Mutating a nanobody against firefly telomeric repeat-binding factor 2-interacting protein 1

The surface this nanobody covers is a patch of helices and loops on telomeric repeat-binding factor 2-interacting protein 1 from Lampyridae, the fireflies.

Target sequence: MSGYRPPYTIKEEKLILKYIIKHQGYYQLRGRKFWVQMEESLPGERTWQSMKEHFRKQMIPNIANPLYNLSSKEISFIRDGYKVSANDGNDAKQTKYPARNLDEYMTSDESD

Starting nanobody: EVQLVESGGGLVQAGGSLRLSCVASGISISTHNLAWYRQPPGNERDWVATITPKRIGYADSVKGRFTVSRDNAKNTLYLQMNSLEPEDTATYYCWDADSNIWGQGTLVTVSS

Backbone model:
Amino acid sequence: MSGYRPPYTIKEEKLILKYIIKHQGYYQLRGRKFWVQMEESLPGERTWQSMKEHFRKQMIPNIANPLYNLSSKEISFIRDGYKVSANDGNDAKQTKYPARNLDEYMTSDESD
Amino acid sequence: EVQLVESGGGLVQAGGSLRLSCVASGISISTHNLAWYRQPPGNERDWVATITPKRIGYADSVKGRFTVSRDNAKNTLYLQMNSLEPEDTATYYCWDADSNIWGQGTLVTVSS
């Protein structure tokens, strides 16, 4: 078969949502540091870039899917946090090094 | 063995209606979490509607136009599609979330 990525499953999507809720990451969803931390914590082989893009394209528009089993309050927190974080680049302040020592920055940043 | 077989696709004029059927075997649809997805030509598979024993949900793009239902006596899931638009053109799949089984799909083409 070709080297395509398999489609996301509902199980994988629910792990992403559980992580967001557990860590109250509602205001960090547009930054990369939160997604990098998620990649390090969740099982599986999805990259932080893949999860962030999948969330943007396929999860946030469909956040009301009953299979996600989210309460109305949880849906609102995620939806509102995502909207508000577009106006605030502040997610970098919550973590010490995620922007500096993660794959995205190491490949572009460091020359030894 | 779980099998899902979609039917009812075809060519329809914009503004028209179509009803898709998904006949299940190997499961009882009355107790399962079932969904319709669609894949527009050249695009990713998109969520359309979900029916669980407790809840029904729809993607915003189809809400008010599409209705998902089940007939337990025939073990069949339906998707009633009204007010069809050219952007509804896609291959439509039924999916059983509990067994992670997809049907083969049925093509819907909406002409303007």

The target's helices contribute I10, K11, K14, H54, Q58, P66 and L67 to the patch, and its loops contribute N62, N65 and N69. Residues are numbered sequentially along each chain, without an antibody numbering scheme. Every structure and binding outcome here is a computer prediction, and none is measured. Each candidate is made from the current lead, meaning the best design so far, and is compared with it.

What happens when the starting nanobody receives I29F in CDR1 and R55Q in CDR2? The candidate ranks better and becomes the current lead, carrying both mutations forward. The starting design cannot be placed reliably on the target, whereas now Q55 rests against target P66. F29 makes no consistent contact. A neutral glutamine may suit the proline ring better than a charged arginine does, but F29 could act through loop shape, so neither mutation can take the credit alone.

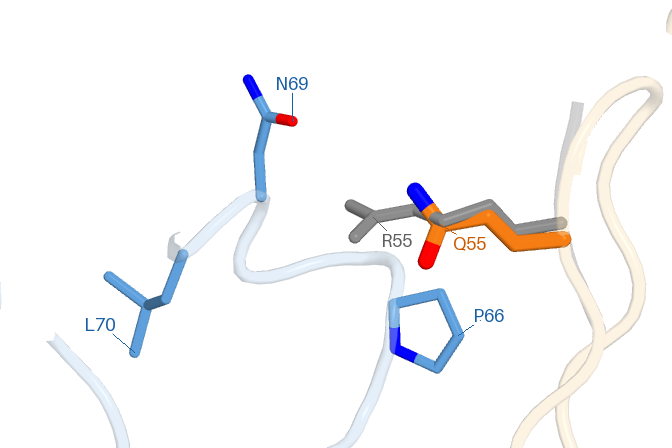
R55Q is shown with target P66, N69 and L70, with the old side chain in gray, the new one in orange and target residues in blue. Each close-up shows one of several predicted models, with close polar atoms joined by dashes; a bond that most other predictions lack is treated as absent in the text.

How does the pair N33G in CDR1 and T50Y in CDR2 fare? It ranks far worse, and both mutations are dropped. In the current lead, N33 lies against target L67, while T50 hydrogen-bonds to target N65 and packs with P66 and L67. The candidate has no dependable binding pose. One mutation removes a side chain and the other adds a bulky ring, and this comparison cannot separate their effects.

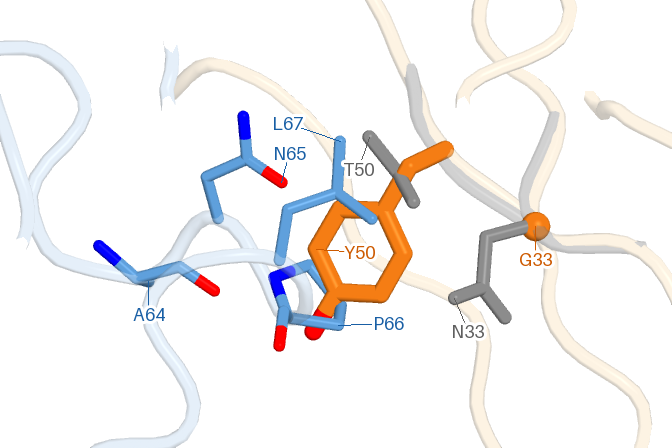
T50Y and N33G are laid onto the earlier design's pose beside target A64, N65, P66 and L67.

What does A97D do in CDR3? It is predicted to be helpful and joins the current lead. Alanine contacts only target L67. Aspartate keeps that contact and adds a salt bridge to target K14, a pairing of opposite charges that probably explains the gain. Elsewhere, binder W47 gains a hydrogen bond to target N65, and binder E44 loses one to target Q58.

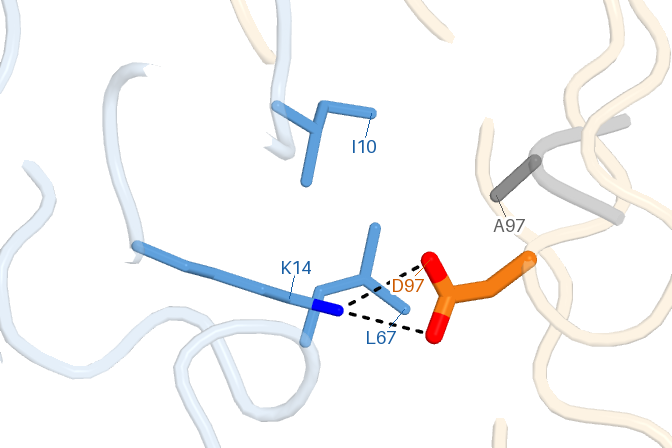
A97D is shown with target I10, K14 and L67.

How does N33E, which puts a negative charge in CDR1, change the ranking? The candidate ranks better, so E33 is kept. Both asparagine and glutamate only graze target L67, and the one change elsewhere is the loss of a hydrogen bond between binder D46 and target Q58. These contacts do not explain the improvement.

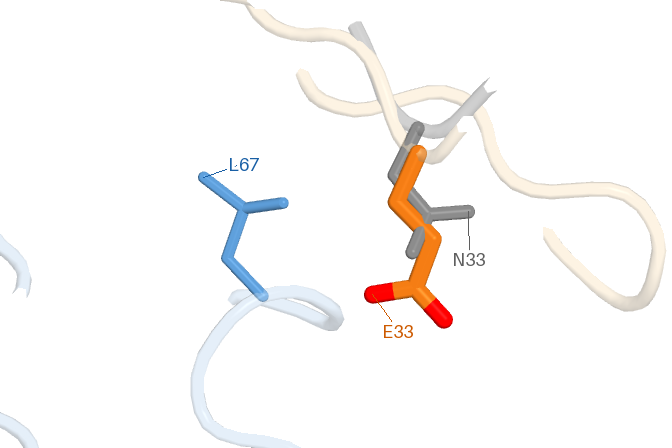
N33E appears beside target L67.

What follows from G57N in CDR2? A much weaker binder is expected, and the current lead stands. G57 sits just within reach of target P66, and with asparagine there the nanobody has no reliable placement. There may be too little room for a side chain, or the backbone may need a shape that glycine adopts more easily than other residues.

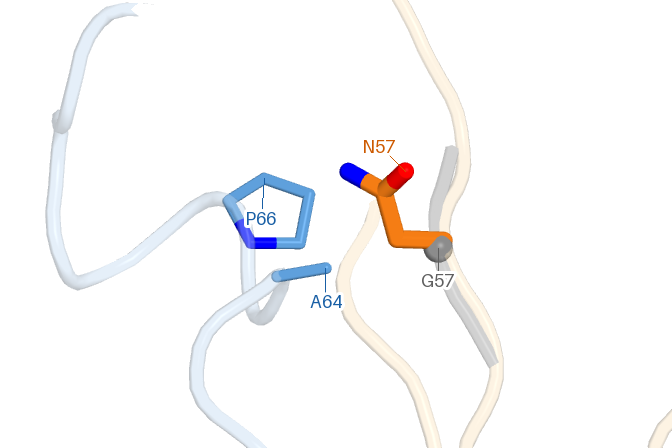
G57N is laid onto the earlier design's pose near target A64 and P66.

What does T50Y do as a single mutation? It ranks far worse and is discarded. Threonine's hydrogen bond to target N65 and its packing with P66 and L67 give way to an uncertain pose. Tyrosine also has a hydroxyl, but carries it at the end of a large ring that probably cannot fit here. T50Y is therefore enough to cause a large drop, while the effect of N33G alone remains unknown.

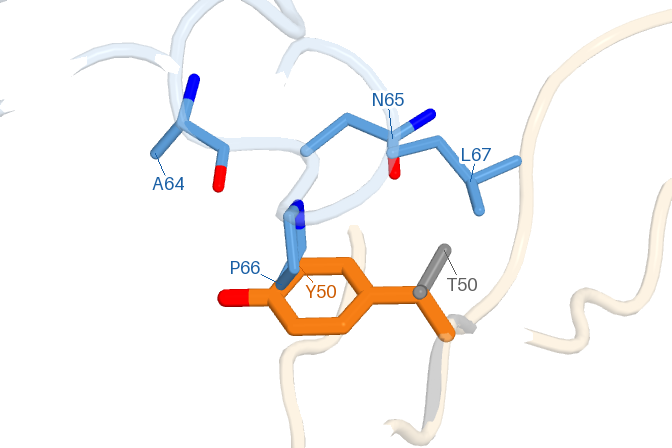
T50Y is overlaid on the earlier design's pose with target A64, N65, P66 and L67.

What if D97K reverses the charge in CDR3? The mutation is predicted to be very harmful, and D97 stays. Aspartate pairs with target K14 and touches L67, whereas the lysine candidate finds no convincing position on the target. The likely reason is that a positive charge now faces another positive charge, turning attraction into repulsion.

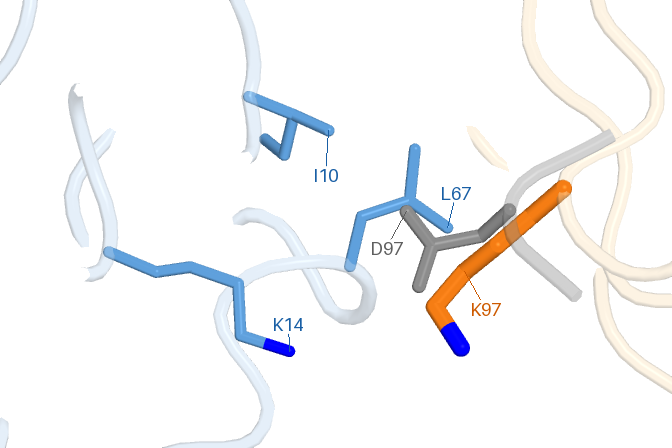
D97K is drawn with target I10, K14 and L67.

How does the nanobody respond to W95G in CDR3? It ranks far worse, leaving the current lead unchanged. Tryptophan lies against target I10, and without it no trustworthy pose emerges. Glycine offers no side chain to cover the hydrophobic isoleucine, and it may also loosen the base of CDR3.

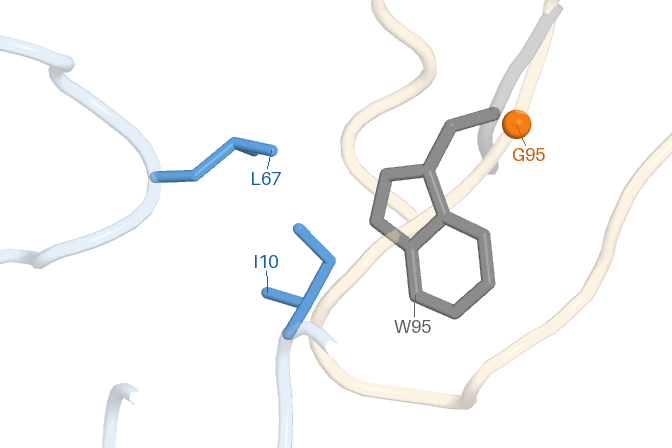
W95G is laid onto the earlier design's pose next to target I10 and L67.

Where does G57H in CDR2 place a candidate? It ranks far worse than the current lead, so glycine is retained. The glancing contact with target P66 is again replaced by an unsettled pose. Histidine and asparagine differ in shape yet give the same result, which suggests that the trouble lies in adding a side chain here.

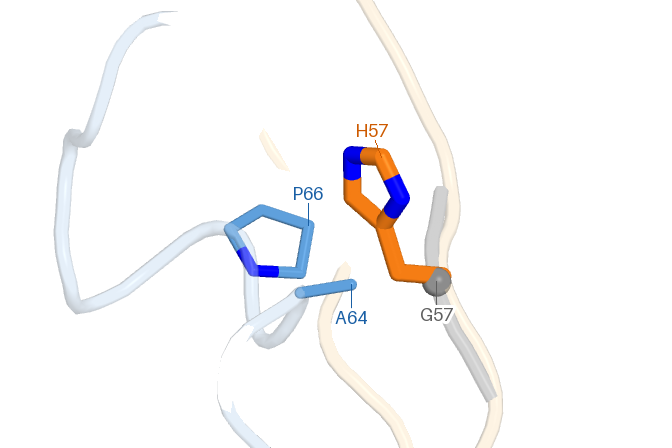
G57H is overlaid on the earlier design's pose with target A64 and P66.

What comes of exchanging one aromatic residue for another with W95Y? This candidate is expected to be a stronger binder and becomes the current lead. Tryptophan packs with target I10 alone, while tyrosine reaches both I10 and L67. Its smaller ring seems to fit better against these two hydrophobic side chains, which are distant in sequence but belong to the same surface.

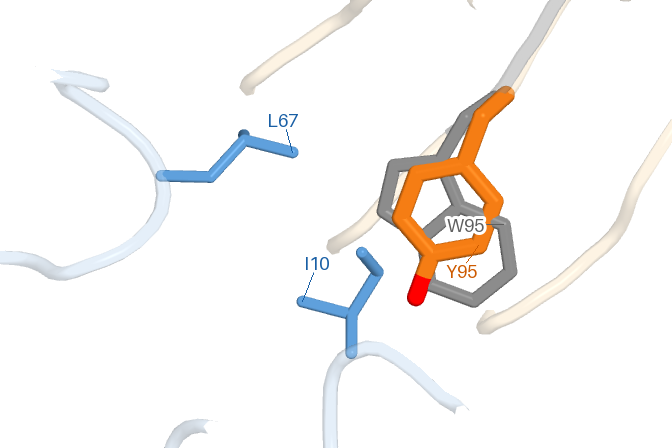
W95Y is shown with target I10 and L67.

With Y95 in place, how does T50Y fare? Once more it ranks far worse, and T50 remains. Threonine still bonds to target N65 and nestles against P66 and L67, and the tyrosine candidate still cannot be placed with confidence. The gain in CDR3 apparently does nothing to make room for a ring in CDR2.

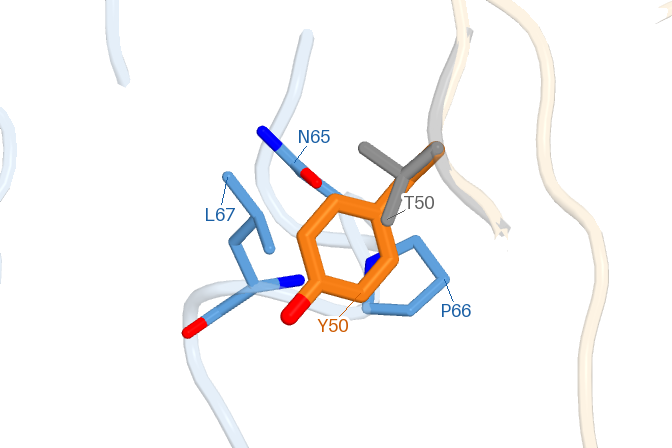
T50Y is laid onto the earlier design's pose beside target N65, P66 and L67.

What is the effect of D97F, which trades a charge for a hydrophobic ring? It is predicted to be harmful and is not kept. Phenylalanine preserves the contact with target L67 and adds one with I10, but gives up the salt bridge to K14. At this position, the added packing appears to be worth less than the charge pair.

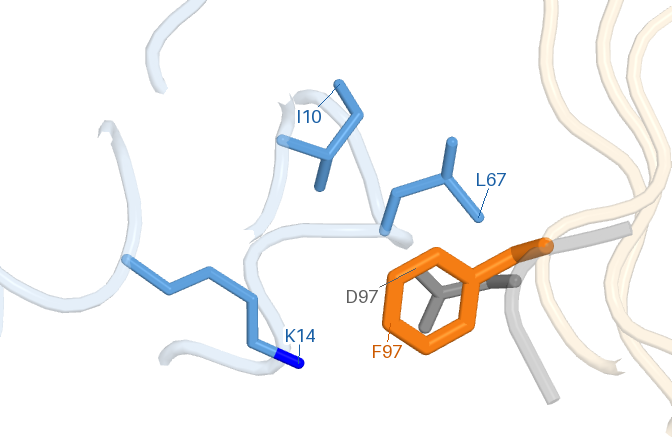
D97F appears with target I10, K14 and L67.

How does Y95L in CDR3 compare with the current lead? It ranks worse, so tyrosine stays. Where Y95 sits firmly against target I10 and L67, leucine only brushes them. Hydrophobic character alone seems insufficient, probably because leucine lacks the reach and broad face of the ring.

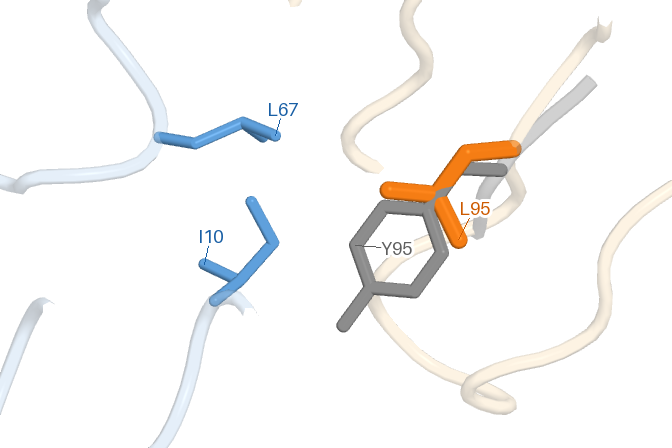
Y95L is drawn with target I10 and L67.

What happens when G57Q in CDR2 and Y95Q in CDR3 arrive together? The candidate is expected to be a far weaker binder, and neither mutation is carried forward. The current lead has G57 skimming target P66 and Y95 covering target I10 and L67, but the candidate has no reliable pose. Crowding at position 57 and loss of the ring at position 95 are both plausible causes, and their shares cannot be told apart.

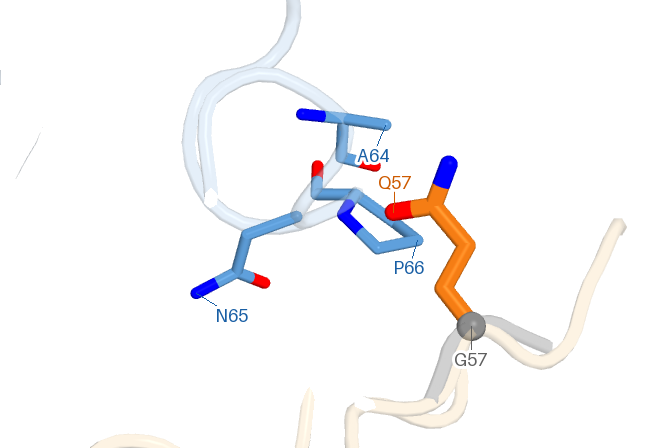
G57Q is overlaid on the earlier design's pose near target A64, N65 and P66.

What does I56V do in CDR2? It is predicted to be harmless, ranking about the same, and the current lead keeps I56. Isoleucine and valine each make only marginal contact with target P66. The one carbon that separates them seems to contribute little to the interface.

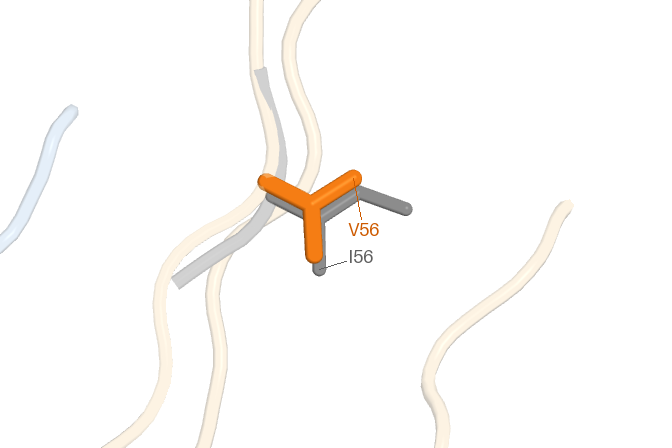
I56V is shown with no target residue close enough to be drawn.

How does a candidate with Q55G in CDR2 and D97A in CDR3 perform? It ranks worse, and both mutations are set aside. Glycine loses the steady contact that Q55 makes with target P66. Alanine still touches target L67 but cannot pair with K14. The drop agrees with the earlier gain from A97D, though it leaves open how much Q55 matters.

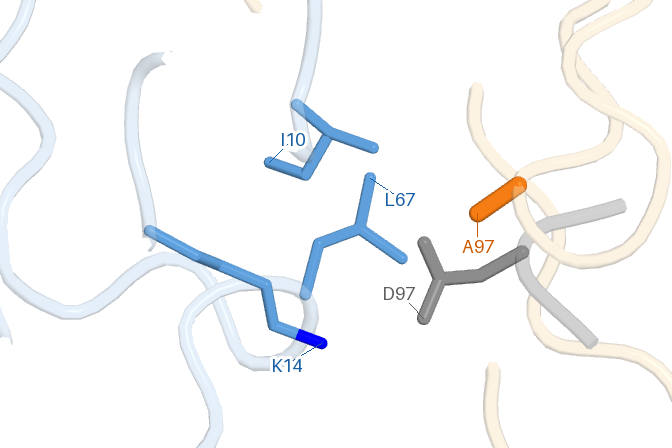
D97A is shown with target I10, K14 and L67.

What about Y95H, which places a different ring in CDR3? This mutation is predicted to be very harmful, and Y95 is retained. Tyrosine's contacts with target I10 and L67 give way to a complex with no dependable arrangement. Histidine is aromatic, but it is smaller and more polar, which probably makes it a poor cover for these hydrophobic residues.

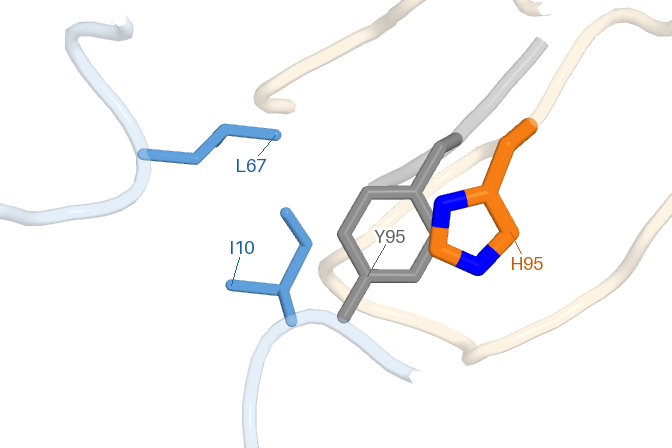
Y95H appears beside target I10 and L67.

How does Y95V affect the design? The candidate ranks far worse, and the current lead holds. Valine keeps tyrosine's contact with target I10 but loses the one with L67. Its short, branched side chain probably cannot span the two, which fits the milder drop seen with the longer leucine.

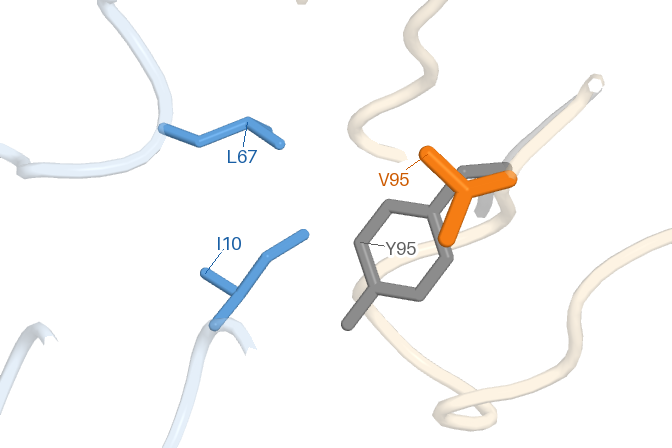
Y95V is drawn with target I10 and L67.

The best design overall carries I29F, N33E, R55Q, W95Y and A97D. It ranks far better than the starting nanobody, and its interface is predicted with confidence.

Final sequence: EVQLVESGGGLVQAGGSLRLSCVASGISFSTHELAWYRQPPGNERDWVATITPKQIGYADSVKGRFTVSRDNAKNTLYLQMNSLEPEDTATYYCYDDDSNIWGQGTLVTVSS

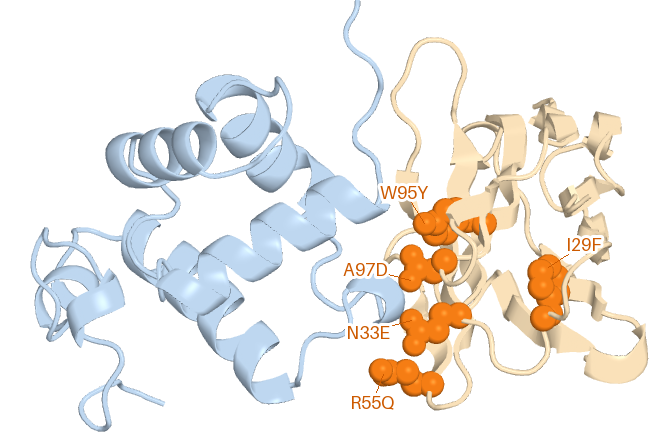
The whole final complex is shown with the target in pale blue, the binder in pale orange and the side chains that differ from the start as orange spheres.

The predictions favor a binder that covers the target's hydrophobic I10, P66 and L67 while supplying polar partners for N65 and K14. In CDR3, that means a large aromatic residue at position 95, with tyrosine the best of those tried, and a negatively charged aspartate at 97 facing target K14. In CDR2, it means a compact threonine at 50 to hydrogen-bond with target N65, and glycine at 57. Binder Q55 rests on target P66, although its benefit is never separated from that of F29. Glutamate is favored at 33 for no evident reason, and position 56 accepts isoleucine or valine.

Several unmutated binder residues complete the modelled interface, so their tolerance for change is unknown. A35 meets target L67, and N100 meets target K11. From the framework, Y37 packs with target I10 and L67, W47 lies along target N62, N65 and P66, and both hydrogen-bond to N65.

The predictions argue against a bulky ring at binder position 50, an added side chain at 57, and anything smaller than tyrosine at 95. They also disfavor giving up the negative charge at 97, most of all for a positive one.